# Minibinder mutations at a strand-and-loop site of a Stenotrophomonas XVIPCD protein

A phenylalanine on a β-strand marks this site, with valines and an arginine on neighbouring strands and leucine-bearing loops to either side. The target was an X-Tfes XVIPCD domain-containing protein from Stenotrophomonas, possibly a single domain of it, and the binder was a helical protein of 90 residues. All structures and outcomes described here were computed, and none was measured.

Target sequence: MQPTSPSQPQPAAERPETSIPSLSDASNSLHQQALAGVHALDASLGRASDESSQRMAASLTQLARTQGLDRIDHVVLGLPTGQSPRPENIFVVQGALDDPGHLRAHINIEAALQQPVAESLRQIHQLDRQLAASPQQAEPALEEIQRRQMV

Starting binder sequence: NIMREIRKFIRESFKELRKLILELAKENSGLEEDIIFKILMRIFNQYHVEMVDEIEKMKLSRRDRRRALRLFKRYFKRKKKEVLEEIFGR

In silico complex, binder last:
Amino acid sequence: MQPTSPSQPQPAAERPETSIPSLSDASNSLHQQALAGVHALDASLGRASDESSQRMAASLTQLARTQGLDRIDHVVLGLPTGQSPRPENIFVVQGALDDPGHLRAHINIEAALQQPVAESLRQIHQLDRQLAASPQQAEPALEEIQRRQMV
Amino acid sequence: NIMREIRKFIRESFKELRKLILELAKENSGLEEDIIFKILMRIFNQYHVEMVDEIEKMKLSRRDRRRALRLFKRYFKRKKKEVLEEIFGR
Repeated sequence: MQPTSPSQPQPAAERPETSIPSLSDASNSLHQQALAGVHALDASLGRASDESSQRMAASLTQLARTQGLDRIDHVVLGLPTGQSPRPENIFVVQGALDDPGHLRAHINIEAALQQPVAESLRQIHQLDRQLAASPQQAEPALEEIQRRQMV
Repeated sequence: NIMREIRKFIRESFKELRKLILELAKENSGLEEDIIFKILMRIFNQYHVEMVDEIEKMKLSRRDRRRALRLFKRYFKRKKKEVLEEIFGR
């Protein structure tokens, strides 16, 4: 469970009275990394973190989990298109930004901001349950890592 | 052939990036050099992520994908260095 994550005490901010289901350890880790990445992006743009930042972080967590990322090392905006002076997409990246072998995924910024945090968390929870319900075999961690590396 | 089209795509996209980079350097010429450098490196990093994504979208064979990504990595490294030297004199 997320509260049993290693060594560092978790913040006591989450309360039992919330109806939102708990996330897996993997999804909680991605969520914290997404929050950190969005916060860093906000700071680089001179903006304060707000509800839009929370919606973005939850959407990026869902994106990363859906696309099979193990971690989010960077959150970066896409470049403006020819018709738009503002970026339309935002990326999550696992690995170095200048490594073409890094893993990445993107989502439209407007869509990510329109989805409420609670909806993103429900989708992540459902994905966590689906992955837990269909593990391939008992020795999955090592062989699964090897399969990912071989493809 | 596909590798010729990929080389053309990479060159044309970098040409547009170069215009943006030079404009940003000029627009921000009143800032400290370290700040300008950070702004430009952010844009180079965004370009790299997007170009890798665009190459992946081409759904190339494993061999052609590897060749395209290697080509892009070497081209981008060289061209980025050239543009930075043009702006900062190094």

The binder laid its second helix across target Val76, Phe91, Val93 and Arg104, between the Gly78–Leu79 loop and the loop running from Leu97 to His102. Its third helix reached target Pro100. Each candidate was built on, and compared with, the best design so far, termed the reference. Mutations always refer to the binder.

## Leu20→Tyr/Glu56→Asn

Leu20, in the first helix, had no persistent target contact, while Glu56, in the second, formed a salt bridge with target Arg104. This candidate was predicted to bind less strongly than the reference, and it could not be placed reliably on the target. Losing the salt bridge or crowding the binder's own helices with tyrosine could have contributed, but the two effects were not separated.

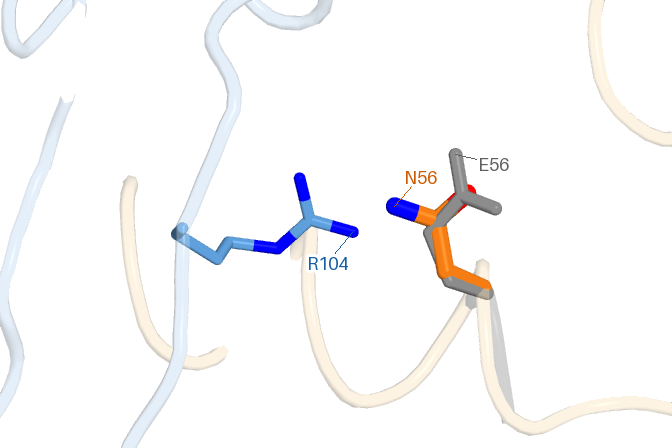
Glu56→Asn near target Arg104, overlaid on the reference pose, with the old side chain in gray, the new one in orange and target residues in blue. Each close-up shows one of several predicted models, with close polar atoms joined by dashes; a bond that most other predictions lack is treated as absent in the text.

## Gln46→Glu/Leu69→Met

Gln46, in the second helix, hydrogen-bonded to the backbone of target Leu77 and Gly78 and lay against Leu77 and Leu79. Leu69, in the third, rested on target Pro100. Predicted binding after these mutations was weaker, and the binding geometry was uncertain. Glutamate cannot donate hydrogen bonds as the glutamine amide does, which may have mattered, although the more flexible methionine could also have been responsible.

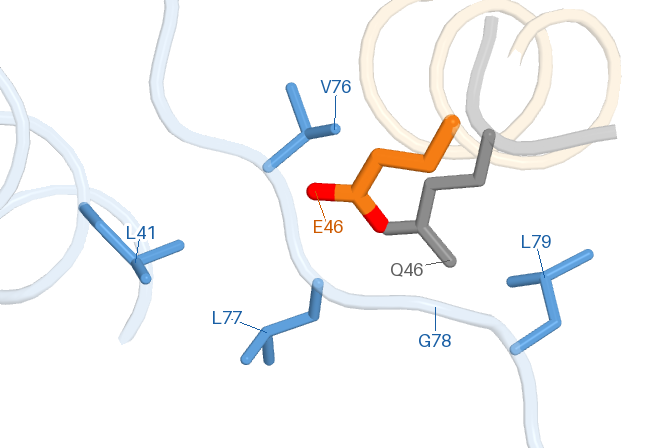
Gln46→Glu beside target Leu41, Val76, Leu77, Gly78 and Leu79.

## Gln46→Asn/Glu56→Asp

These mutations shortened both the amide that bonded to the target's Leu77–Gly78 backbone and the acid that paired with target Arg104. Together they weakened modelled binding, leaving no dependable placement. Each side chain kept its functional group, so insufficient reach at one or both positions was a plausible cause.

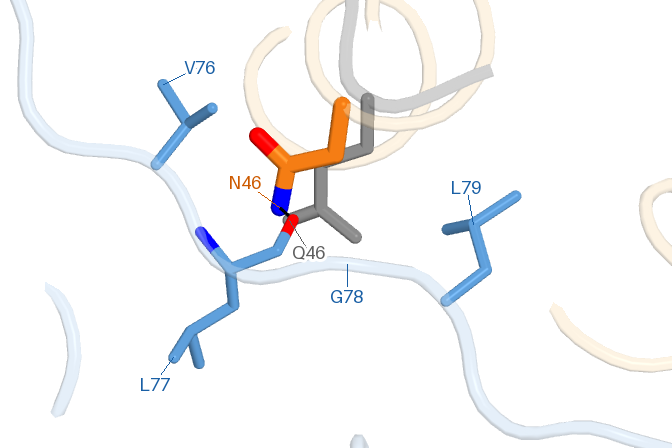
Gln46→Asn beside target Val76, Leu77, Gly78 and Leu79.

## Lys38→Glu/Glu56→Asn

Lys38, in the second helix, made no lasting target contact, and Glu56 was the salt-bridge partner of target Arg104. The predicted outcome was a gain of affinity, and this candidate became the reference.

Asn56 still lay against Arg104, without the salt bridge, and Glu38 had no steady target contact either. The contacts therefore did not explain the gain, and neither mutation could be credited alone. The ion pair at position 56 was evidently dispensable in this background, suggesting that the earlier loss with Leu20→Tyr/Glu56→Asn was not simply due to asparagine.

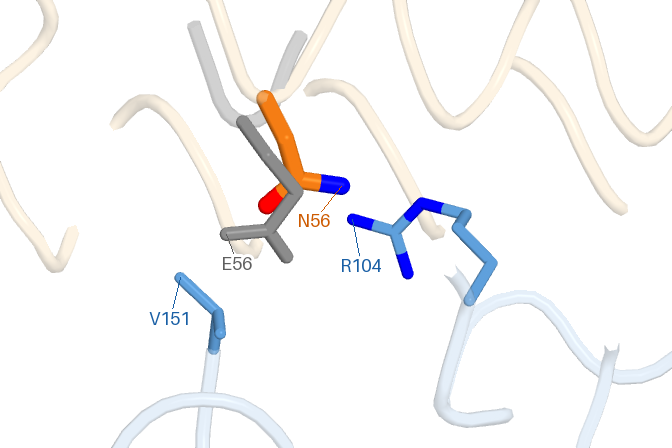
Glu56→Asn with target Arg104 and Val151.

## Tyr47→Phe/Glu50→Tyr

In the second helix, Tyr47 leaned on target Leu79, while Glu50 contacted Gly78 and Phe91 and hydrogen-bonded to the Leu79 backbone. The candidate was expected to bind far less strongly than the reference, and its position on the target was unresolved. A tyrosine ring may have been too bulky for the space between Gly78 and Phe91, though removal of the hydroxyl at position 47 could not be excluded as a cause.

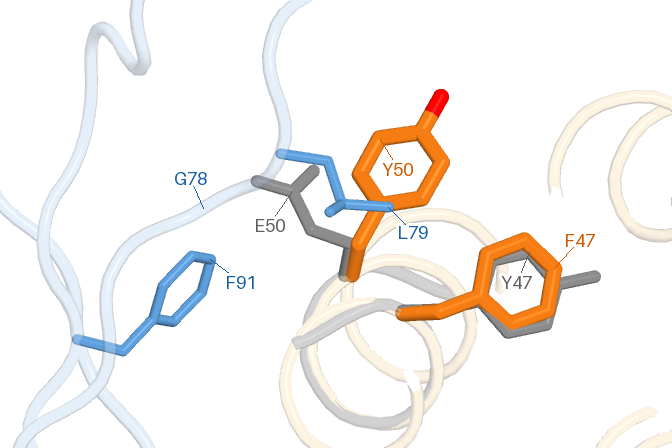
Tyr47→Phe/Glu50→Tyr overlaid on the reference pose, with target Gly78, Leu79 and Phe91.

## Glu50→Arg

This mutation reversed the charge of the residue lying against target Gly78 and Phe91 and bonded to the Leu79 backbone. Computed binding was much weaker, with no trustworthy arrangement of the complex. Arginine is longer than glutamate and cannot accept a backbone hydrogen bond through its side chain. Taken with the tyrosine candidate, this suggested that room at position 50 was limited.

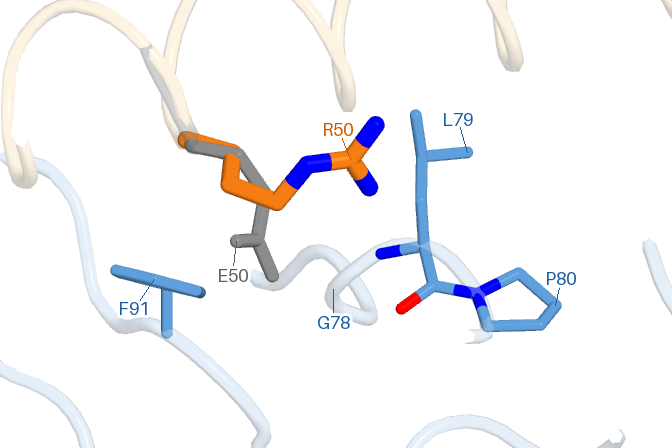
Glu50→Arg overlaid on the reference pose, with target Gly78, Leu79, Pro80 and Phe91.

## Ile43→Arg

Ile43, in the second helix, only grazed target Leu79. Replacing it with arginine weakened predicted binding and left the docking uncertain. So marginal a contact explained little, but a charged group may have been a poor neighbour for the leucine, or isoleucine may have supported the binder's own packing.

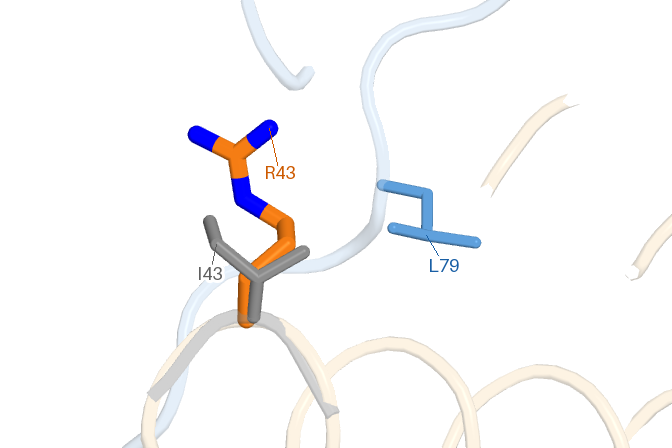
Ile43→Arg near target Leu79.

## Arg66→Trp

Arg66, in the third helix, had no consistent contact with the target. The predicted outcome was essentially no change in affinity, and the reference was retained. Tryptophan formed no consistent contact either, so its large nonpolar surface apparently found nothing to settle against.

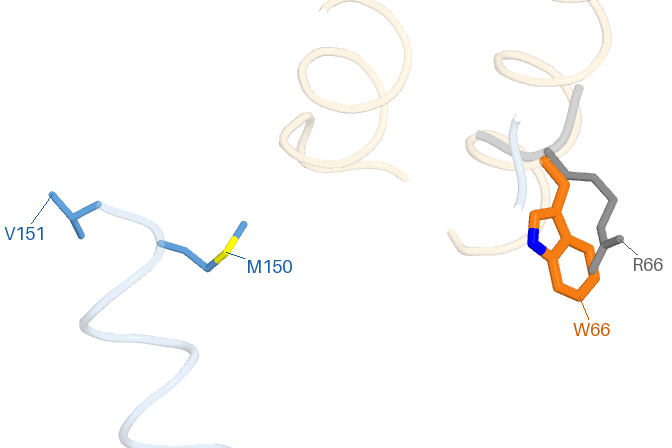
Arg66→Trp with target Met150 and Val151.

## His48→Arg

His48, in the second helix, hydrogen-bonded to the backbone of target Leu97 and lay against Asp98 and Pro100. The arginine candidate was predicted to bind far less strongly than the reference and had no well-defined binding mode. Although this target loop carries aspartates, a positive charge was evidently not enough. A long, flexible side chain probably fitted the loop less well than a compact ring.

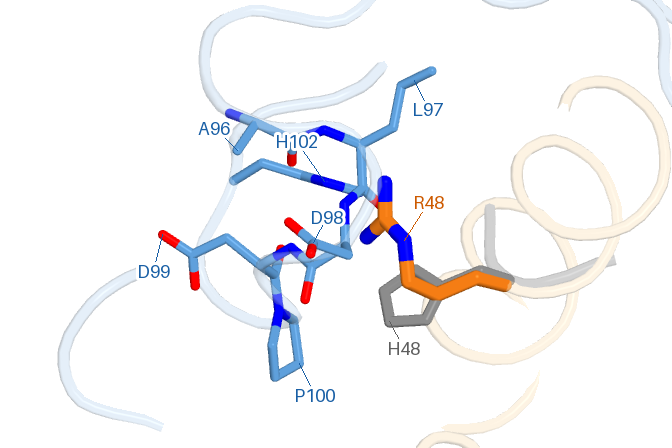
His48→Arg overlaid on the reference pose, with target Ala96, Leu97, Asp98, Asp99, Pro100 and His102.

## Leu17→Glu

Leu17, in the first helix, made only a glancing contact with target Leu79. Modelled binding after the mutation was weaker, and the complex was poorly defined. The acid may have been unfavorable beside that leucine, or may have disturbed the nonpolar packing between the binder's helices.

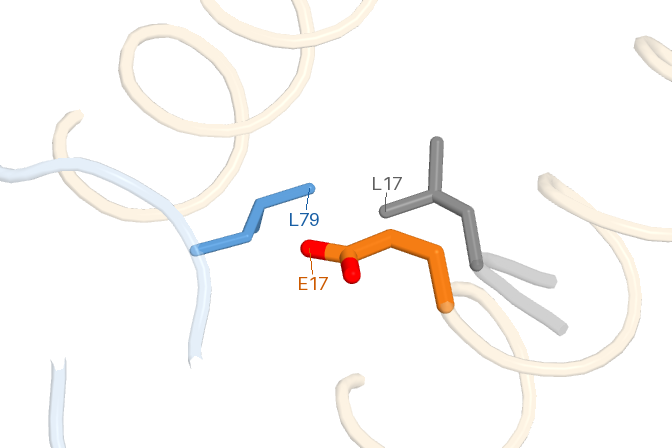
Leu17→Glu near target Leu79.

## Val49→Phe

Val49, in the second helix, sat against target Val76, Phe91 and Val93, the hydrophobic floor of the site. Phenylalanine greatly weakened predicted binding, and no reliable complex emerged. Because the side chain remained nonpolar, size was the likely problem: a ring in a space suited to valine would push the helix away from the strands.

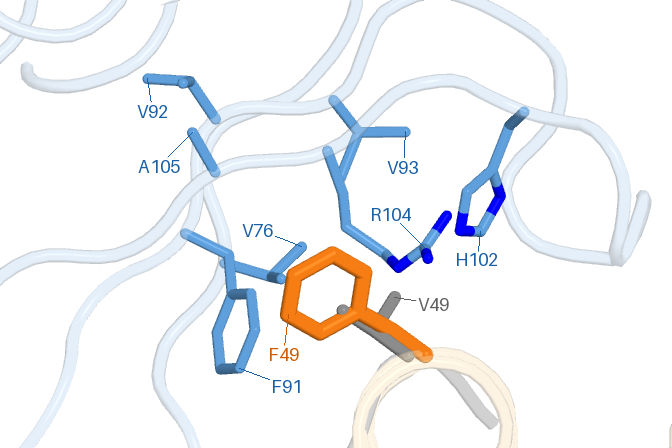
Val49→Phe overlaid on the reference pose, with target Val76, Phe91, Val92, Val93, His102, Arg104 and Ala105.

## Asn45→Phe/Asp53→Val

In the second helix, Asn45 touched target Leu97, and Asp53 lay against Phe91 while forming a salt bridge with Arg104. The predicted outcome was a large loss of affinity, without a settled placement. With Asn56 already present, valine removed the remaining ion pair to Arg104. That was a plausible cause, but so was crowding of the Leu97 loop by phenylalanine.

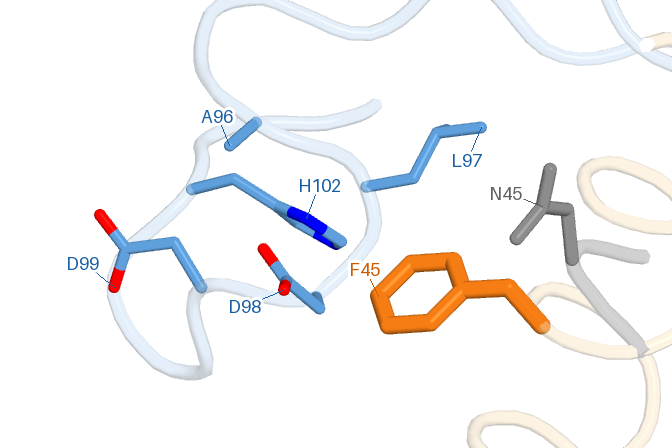
Asn45→Phe with target Ala96, Leu97, Asp98, Asp99 and His102.

## Arg42→Asn

Arg42, in the second helix, reached Ser44 on a target helix. The asparagine candidate was expected to bind far less strongly than the reference, and its orientation remained in doubt. That modest contact hardly accounted for so large a loss. Asparagine is shorter and favors helices less than arginine, so both reach and helix stability may have suffered.

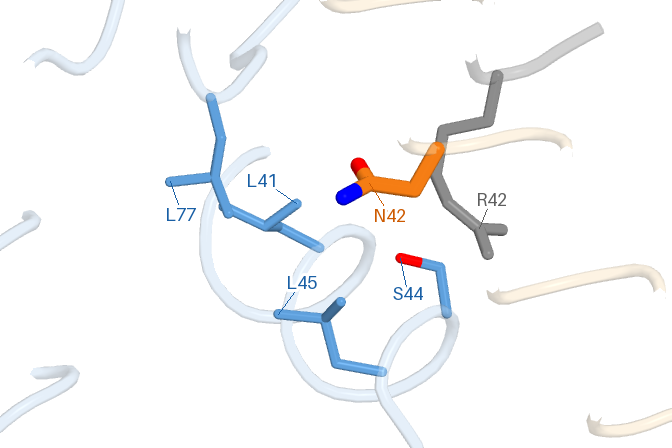
Arg42→Asn with target Leu41, Ser44, Leu45 and Leu77.

## His48→Phe

This mutation exchanged the ring that bonded to the backbone of target Leu97 and touched Asp98 and Pro100. Predicted binding was much stronger, and the candidate became the reference.

Phe48 gave up the hydrogen bond but nestled against target Leu97, Asp98, Pro100 and His102. Binder Lys73, in the third helix, also gained a hydrogen bond to the Asp98 backbone. A larger, nonpolar ring probably filled the curve of this loop better than histidine and cost less to remove from water. The earlier arginine result was consistent with a preference for shape over charge here.

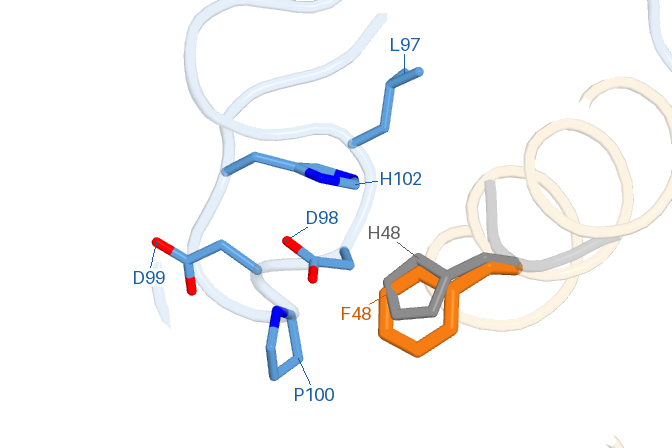
His48→Phe with target Leu97, Asp98, Asp99, Pro100 and His102.

## Glu85→Arg

Glu85, near the end of the third helix, had no sustained target contact. Reversing its charge left computed binding about the same, and the mutation was not kept. Arg85 likewise stayed clear of the target, which probably explained the indifference.

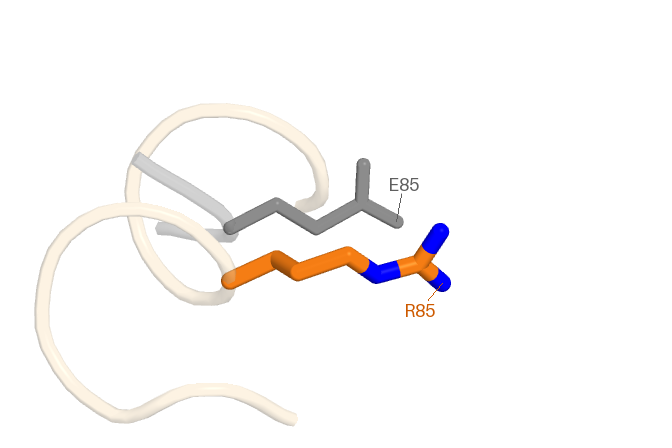
Glu85→Arg, with no target residue close enough to be drawn.

## Glu50→Val

In the current reference, Glu50 hydrogen-bonded to the backbone of target Leu79 and lay against Phe91. The predicted outcome of substituting valine was a gain of affinity, and this candidate became the reference.

Val50 lost the hydrogen bond and fitted against target Gly78 and Phe91, while binder Arg42 regained its contact with target Ser44. A compact nonpolar side chain presumably covered this surface without the cost of partly burying an acid. Limited space would also account for the losses in the candidates carrying arginine or tyrosine here.

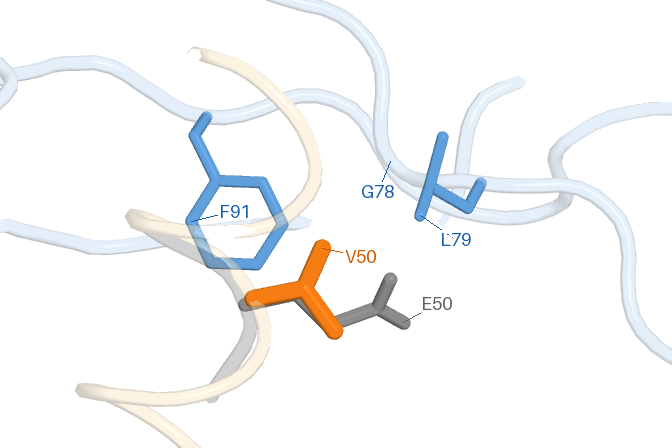
Glu50→Val with target Gly78, Leu79 and Phe91.

## Phe48→Val

In the current reference, Phe48 contacted target Leu97, Asp98, Asp99, Pro100 and His102. The valine candidate was predicted to bind far less strongly.

Val48 touched only Asp98, and binder Lys73 lost its hydrogen bond to that residue's backbone. Binder Gln46 recovered a hydrogen bond to the target Leu77 backbone, which did not compensate. Nonpolar character alone thus appeared insufficient at position 48, where the breadth of a ring was probably needed to span the loop.

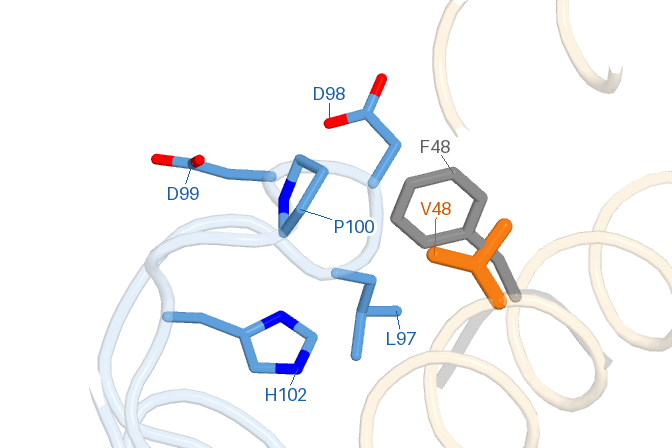
Phe48→Val with target Leu97, Asp98, Asp99, Pro100 and His102.

## Ile43→Lys

Ile43 still just brushed target Leu79. Modelled binding after its replacement with lysine was weaker, and the reference was retained.

Lys43 brushed Leu79 in the same way. Elsewhere, binder Gln46 gained a hydrogen bond to the target Leu77 backbone and Val50 reached Leu79, but Phe48 lost contact with target His102. These mixed changes gave no clear explanation. Since arginine also fared worse, position 43 seemed to prefer isoleucine to a long, positively charged side chain.

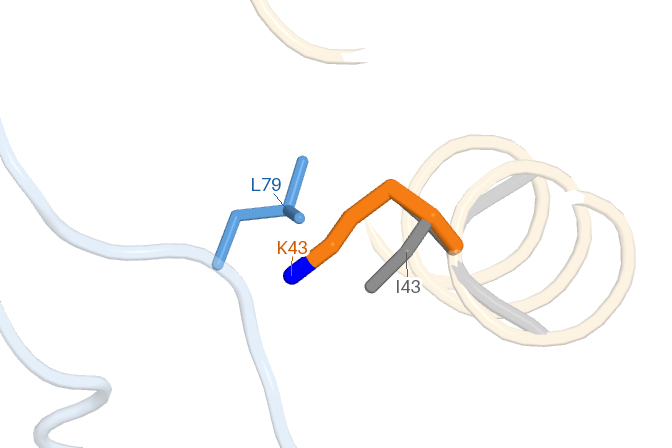
Ile43→Lys near target Leu79.

## The resulting design

The best design carried Lys38→Glu/His48→Phe/Glu50→Val/Glu56→Asn. It was predicted to bind far more strongly than the starting design, with a confidently modelled interface.

Final binder sequence: NIMREIRKFIRESFKELRKLILELAKENSGLEEDIIFEILMRIFNQYFVVMVDEINKMKLSRRDRRRALRLFKRYFKRKKKEVLEEIFGR

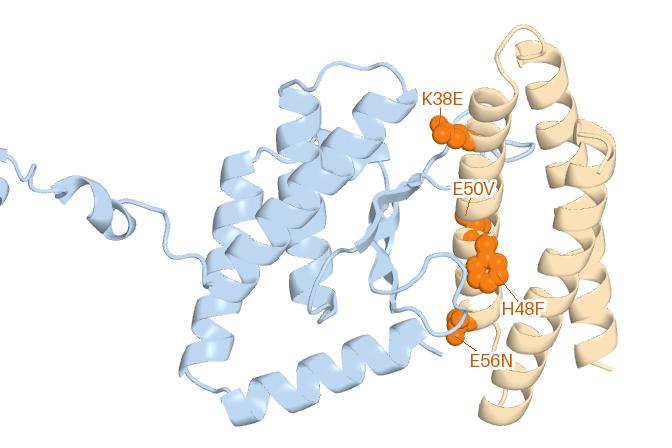
The final complex, with the target in pale blue, the binder in pale orange and the side chains that differ from the start as orange spheres.

## What the predictions favor at this site

The predictions favored an interface carried by the binder's second helix, with nonpolar side chains sized to their surroundings. Position 48 did best with phenylalanine spanning the target loop from Leu97 to His102. Positions 49 and 50 did best with valine, the first over target Val76, Phe91 and Val93 and the second against Gly78 and Phe91.

Around this core, the favored design kept Gln46 bonded to the target Gly78 backbone, and Asp53 paired with target Arg104 and hydrogen-bonded to His106, although neither was mutated alone. Neutral Asn56 sufficed beside Arg104. Arg42 reached target Ser44, Asn45 met Leu97, and Tyr47 covered Leu79. Val52, Leu69 and Lys73 gathered around target Pro100, with Lys73 also bonding to the Asp98 backbone.

The predictions argued against bulky side chains at positions 49 and 50, arginine or valine at 48, and asparagine at 42. They also disfavored the charged replacements tried for Leu17 and Ile43, even though these residues scarcely reached the target. The mutations at positions 66 and 85, which lacked steady target contacts, offered no predicted benefit.